# Side-chain swaps in a minibinder against peptide deformylase

The target is peptide deformylase from Pseudomonadota.

Target sequence: MAILNILHYPDERLHKIAAPVRQFDDKLQQLIDDMAETMYAAPGIGLAATQVDAHIRLVVIDTSEEKNALMVLINPEIVSAEGETTYEEGCLSVPGIYEEVCRAEKVKVKALDRNGTPFELETDGLLAICIQHEIDHLNGRVFIEKLSRLKLNRIIQKLKKNQHKTM

Starting binder sequence: QSIDEFFVELLREFERLYGQGRFAEAEALLRKYWWRLWSESNDPEQRRTVRSLHERAKARAEAQAAAAQ

Backbone model:
């Protein structure tokens, strides 16, 4: 297991569109395990393969209270969405930034597990928000891009300043 | 501000709203910061407390809204 490098906004690789997973081989299983280790070590509750420069439709999530119930979603598709809710979201690719985002309150999702077995999930709450957030990454979208232009510009300047702190 | 300090301040504000019967606002307060707590907290007790309080505030808010109709 390895800790992967997480891309940071505004890295253009975060805007790439992820391709479907077609083979469920040992390389995929290793990437899943590495992404999970990376997510837990950060710490975070979700990570999309896009964020680690792997451009396939793979997401790992753990919103359990004990942080011991990894969920793997491969080729995820939101098949229905209802309601609206607002959470303050964060992102491992946008360190130190938490901002309010409005999303669907409930979602029904189709996906494959790590072995390629189809499953469906209907959920609300934090898990529903996290799924929508991570699927956006697979479509080349980062959550701060939902904010006003003024707020986004301030965040970009703050991120540039933070990048210079280690030099 | 540490996540532990943030959690204490969050609970203090929750208790204020809840004690005043402002259950919808209490629910929304916990929901707003759920992502941060689940990401940053190393203490499952903090997460269980937030979940339990949120469930109670949500139920009370729904009952309050139904009674007003």

All structures and binding effects here are computed rather than measured, and may be mistaken.

## K32R

With K32R, the predicted hold of the binder on the target is essentially unchanged. In the binder's second helix, K32 makes a backbone-to-backbone hydrogen bond with target E88 and a salt bridge with target E100. Arginine keeps both, as expected of a swap that preserves the backbone and the positive charge. The starting design remains the current lead.

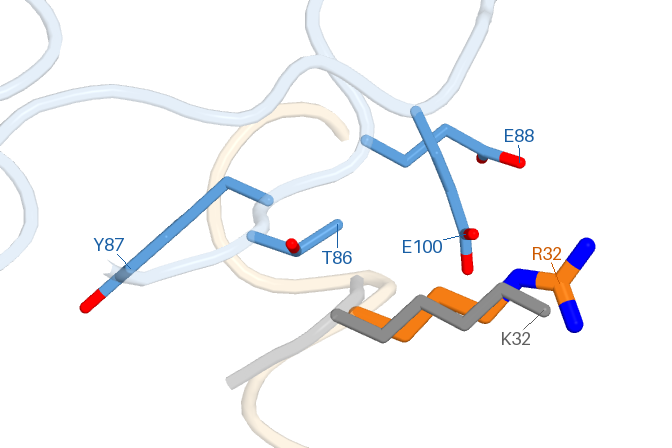
K32R is shown with target T86, Y87, E88 and E100, with the old side chain in gray, the new one in orange and target residues in blue. Throughout, dashed lines are the polar contacts of just the one model drawn; the text follows the consensus of the predictions, so the two can differ.

## R51P

Predicted binding suffers with R51P. R51, in the binder's third helix, lies against target E65 and forms a salt bridge with it, whereas proline hardly reaches that residue. Binder W38 picks up a contact with target I45, but this evidently does not compensate. The lost charge pair is a likely cause, and proline may also strain the helix. The swap is dropped.

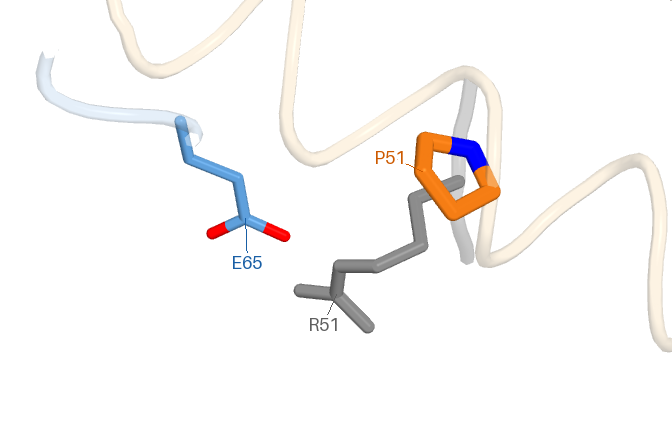
R51P is shown beside target E65.

## R31N

Modelled engagement of the target by the R31N variant stays about the same. R31, in the binder's second helix, hydrogen-bonds to the backbone of target T86 and rests on target Y87. The shorter, neutral asparagine still rests on Y87 and moves its hydrogen bond to that residue. One polar contact seems to stand in for the other, and the current lead keeps R31.

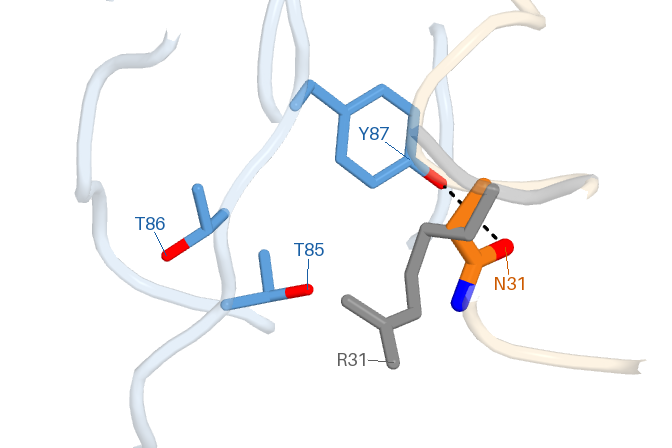
R31N is shown with target T85, T86 and Y87.

## W38F

Swap in W38F and the design ends up a stronger binder in the prediction. W38, in the binder's second helix, sits against target T63 and L126 and donates a hydrogen bond to the T63 backbone. Phenylalanine gives up that bond but retains the packing, adds contact with target E65 and keeps the backbone hydrogen bond to target K67.

Nearby, binder R51 now bonds to the T63 backbone, and binder P44 meets target E66. The smaller ring may let the third helix settle closer to this target loop, with arginine taking over the polar role of tryptophan. W38F is carried forward as the current lead.

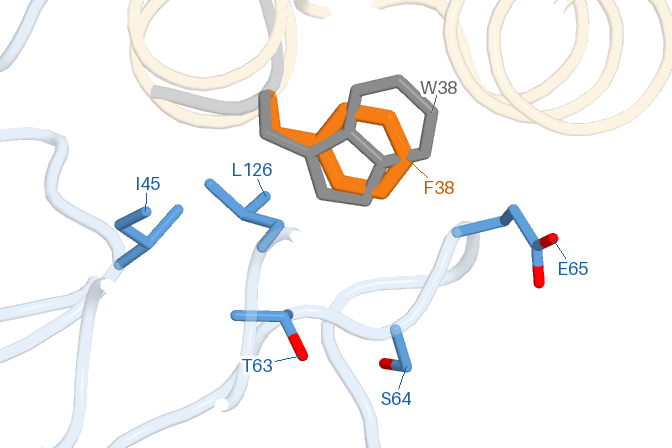
W38F is shown among target I45, T63, S64, E65 and L126.

## E40M

With E40M, the binder is predicted to bind about as tightly as the current lead. E40, at the end of the binder's second helix, hydrogen-bonds to target Y98, while methionine leans on target P43 instead. Binder W35 gains a hydrogen bond to the backbone of target G90, and binder R36 pairs with target E88. Binder K32, however, loses its backbone bond to E88 and its salt bridge to target E100. The gains and losses plausibly cancel, and E40 stays.

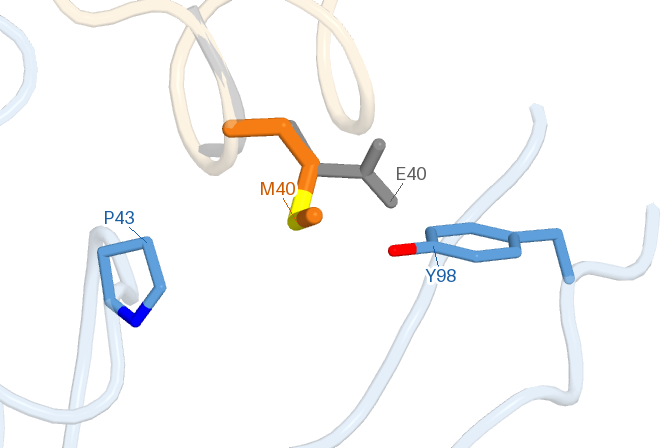
E40M is shown with target P43 and Y98.

## K32R on the W38F background

For K32R, computed binding is level with that of the current lead. Either side chain at binder position 32 lies against target E88 and pairs with target E100, and the backbone hydrogen bond to E88 persists. The broader charged group of arginine finds no additional partner, and lysine is retained.

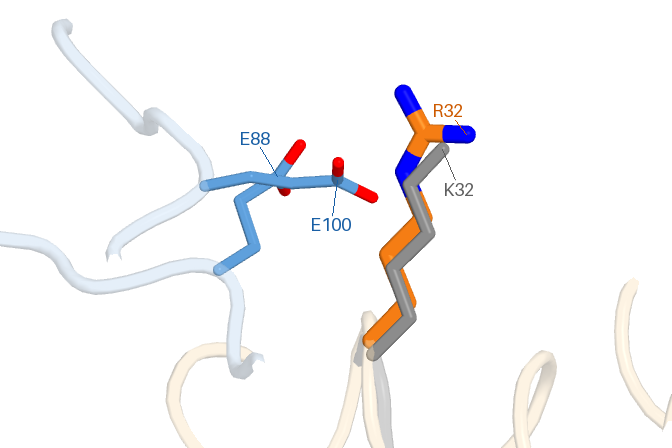
K32R is shown with target E88 and E100.

## S41Y

With S41Y, the binder's predicted hold on the target loosens sharply. S41 lies in the loop between the binder's second and third helices and only grazes target K67. Tyrosine makes no stable contact with the target at all.

Elsewhere, binder F38 gains contact with target S64 and binder S39 with target G44, but binder R31 and R51 lose their hydrogen bonds to the backbones of target T86 and T63. A bulky ring in this short turn may shift how both helices sit, although the contacts only partly explain so large a decline. The swap is not kept.

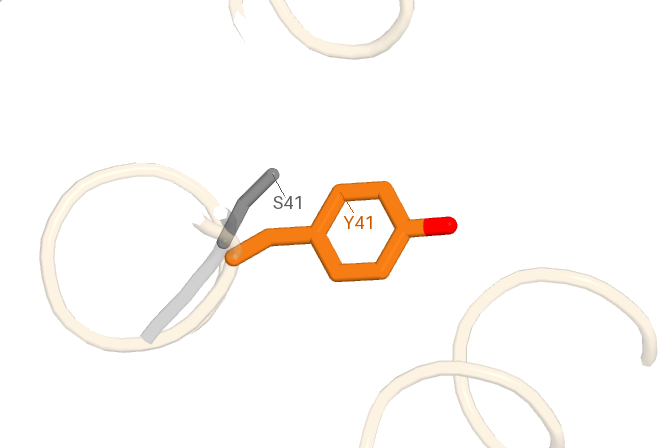
S41Y is shown with no target residue near enough to be drawn.

## P44L

Binding is expected to suffer with P44L. P44, at the start of the binder's third helix, rests on target E66. Leucine reaches both E65 and E66 of the target, and binder R48 gains a salt bridge to E65, but binder R51 loses its hydrogen bond to the target T63 backbone. Proline often suits the first turn of a helix, and its rigidity may position this one in a way that outweighs the added contacts. P44 is retained.

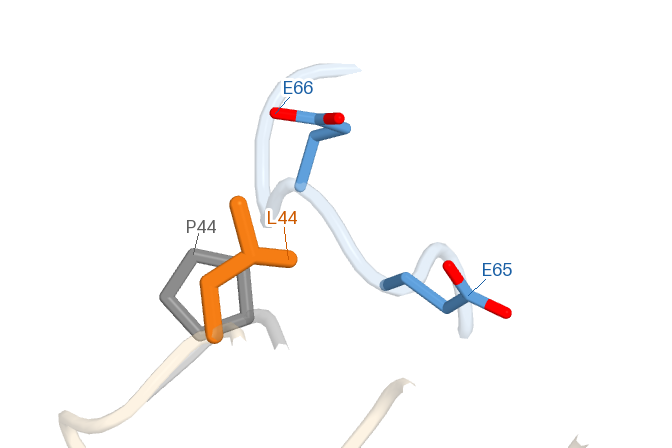
P44L is shown beside target E65 and E66.

## F38L

Engagement of the target by the F38L variant wanes in the model. Leucine touches the same target residues as phenylalanine, namely T63, E65 and L126, and keeps the backbone bond to K67. The losses lie elsewhere: binder R31 releases the backbone of target T86, binder W34 leaves target Y87, and binder P44 leaves target E66. A flat phenyl ring may seat the binder better than a branched side chain does, so hydrophobicity alone seems insufficient here. The current lead keeps F38.

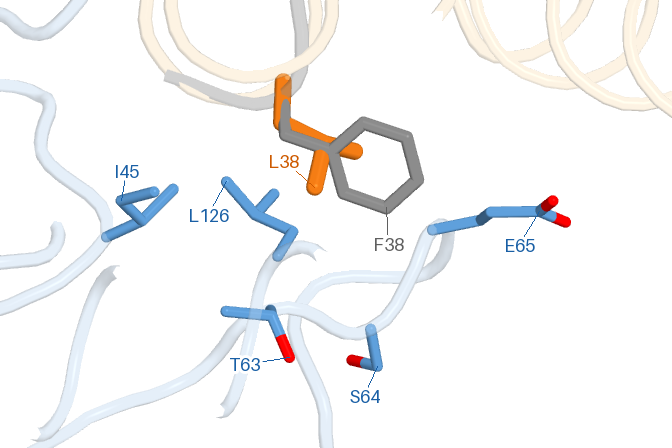
F38L is shown among target I45, T63, S64, E65 and L126.

## R51Y

Swapping in R51Y gives a weaker predicted binder. In the current lead, binder R51 both pairs with target E65 and hydrogen-bonds to the target T63 backbone. Tyrosine still lies against E65 but makes neither polar interaction, and binder P44 loses contact with target E66. Together with R51P, this suggests that the acidic target loop favors the charge and reach of arginine over simple bulk at this position. R51 stays.

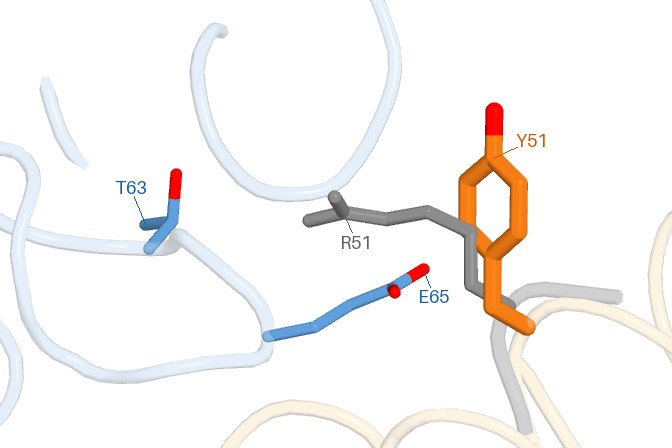
R51Y is shown with target T63 and E65.

## W35N

With W35N, the binder is predicted to bind far less tightly. W35 projects from the binder's second helix into a pocket lined by target I45, E89, G90, L126, I129, C130 and H133. Asparagine is small and polar, and only brushes part of that lining. A new salt bridge between binder R36 and target E88 does not rescue the variant. The large indole probably supplies much of the buried nonpolar surface at this interface, and it is retained.

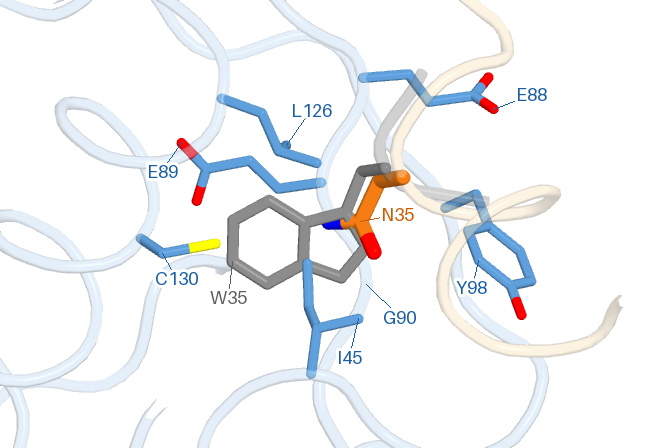
W35N is shown among target I45, E88, E89, G90, Y98, L126 and C130.

## Y33K

For Y33K, predicted binding improves relative to the current lead. Y33, in the binder's second helix, makes only glancing contact with target E88. Lysine lies along that glutamate and forms a salt bridge with it, while neighboring binder K32 gains contact with target T86. The benefit probably comes from giving an acidic side chain on the target strand a flexible partner of opposite charge. The current lead becomes Y33K/W38F.

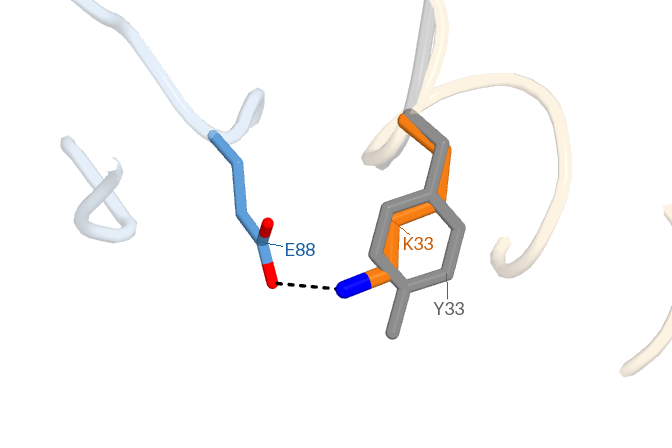
Y33K is shown beside target E88.

## W34M

With W34M, the modelled hold of the binder on the target tightens. W34, in the binder's second helix, contacts target Y87 and L126, whereas methionine contacts only L126. The contacts alone therefore do not explain the gain. One possibility is that a slimmer, flexible nonpolar chain fits against L126 with less crowding than a second indole next to binder W35. The swap is carried forward, making Y33K/W34M/W38F the current lead.

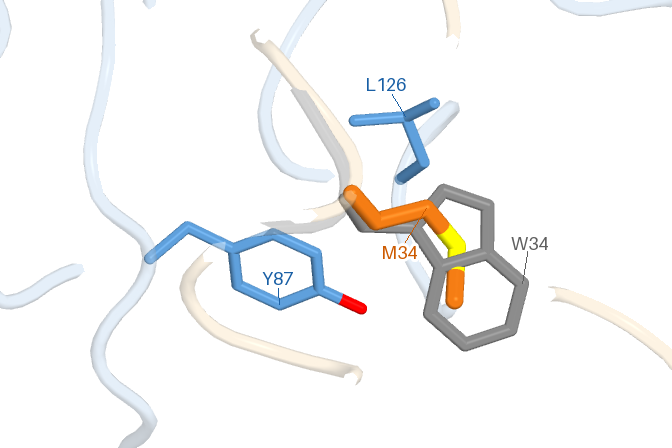
W34M is shown with target Y87 and L126.

## R36Y

Predicted binding is largely unaffected by R36Y. At this position in the binder's second helix, both arginine and tyrosine rest against target Y98. Binder W35 gains contact with Y98 and binder K58 pairs with target E105, while hydrogen bonds from binder R31 to target T85 and from binder E40 to Y98 disappear. The exchange appears roughly even, and R36 stays.

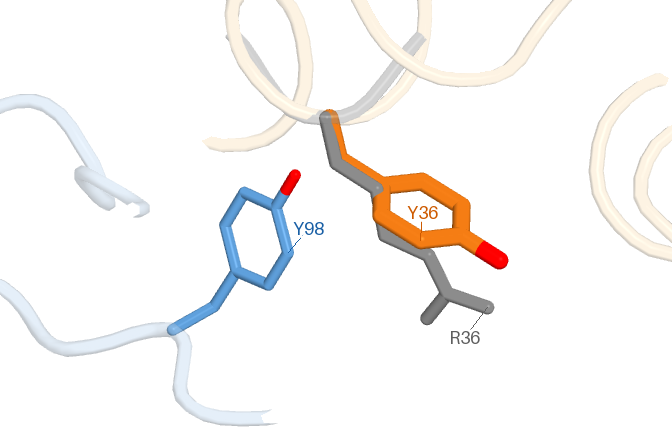
R36Y is shown beside target Y98.

## K32R on the Y33K/W34M/W38F background

Computed engagement of the target by this K32R variant persists with little change. Arginine again reproduces the backbone hydrogen bond to target E88 and the salt bridge to target E100. Even with a second positive charge next door at binder K33, the two basic residues seem interchangeable. The current lead keeps K32.

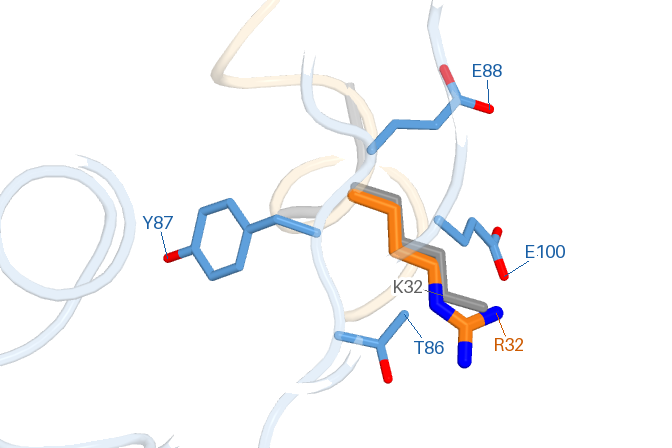
K32R is shown with target T86, Y87, E88 and E100.

## R48H

Swap in R48H and the binder is expected to bind much like the current lead. R48, in the binder's third helix, lies against target E65 and forms a salt bridge with target E66. Histidine keeps the E65 contact and trades the salt bridge for a hydrogen bond to E65. That particular charge pair seems dispensable when another polar contact replaces it. The swap is not adopted.

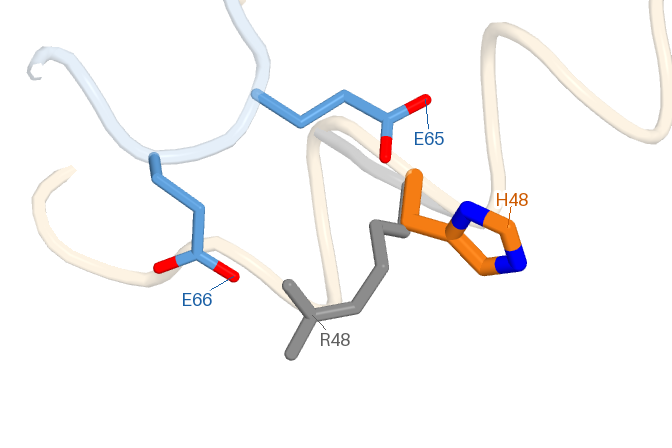
R48H is shown with target E65 and E66.

## M34E

With M34E, the binder appears in the prediction to bind far less tightly. Binder M34 rests on target L126, but the glutamate variant cannot be placed reliably on the target, so its contacts are unknown. A carboxylate would probably be costly to bury against leucine, and the acidic residues of this site may also repel it. Both tryptophan and methionine avoid those costs. M34 is retained.

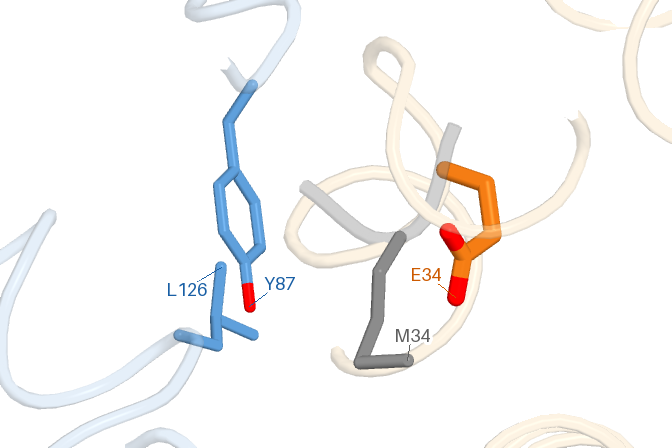
M34E is shown laid onto the pose of the earlier design, with target Y87 and L126.

## Y33K/W34M/W38F

The best design overall is Y33K/W34M/W38F. It is predicted to bind far better than the starting design, and its interface is modelled with confidence.

Final binder sequence: QSIDEFFVELLREFERLYGQGRFAEAEALLRKKMWRLFSESNDPEQRRTVRSLHERAKARAEAQAAAAQ

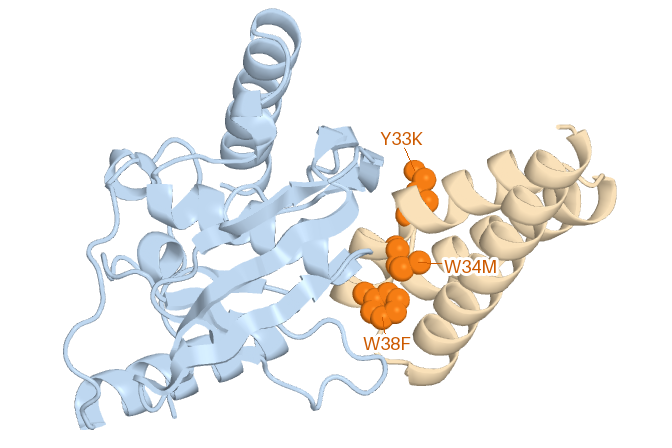
The whole final complex is shown with the target in pale blue, the binder in pale orange and the Y33K/W34M/W38F side chains as orange spheres.

## What the target wants from a binder

The predictions favor a nonpolar center on the binder's second helix. W35 fills the pocket around target I45, L126, I129, C130 and H133, and a small polar replacement is very costly. On either side, size and shape seem to matter: methionine is preferred to tryptophan at binder position 34, and phenylalanine to both tryptophan and leucine at 38.

Around that center, the predictions favor positive side chains facing target glutamates. Binder K33 pairs with target E88, lysine or arginine at 32 pairs with target E100, and binder R51 engages both target E65 and the T63 backbone. Binder positions 31, 36, 40 and 48 are more permissive, each accepting the one alternative tested without clear gain or loss.

The predictions argue against a negative charge at binder position 34 and against proline or tyrosine at 51. They also favor preserving the junction between the second and third helices, with a small serine rather than tyrosine at 41 and proline rather than leucine at 44, even though these residues make little contact with the target.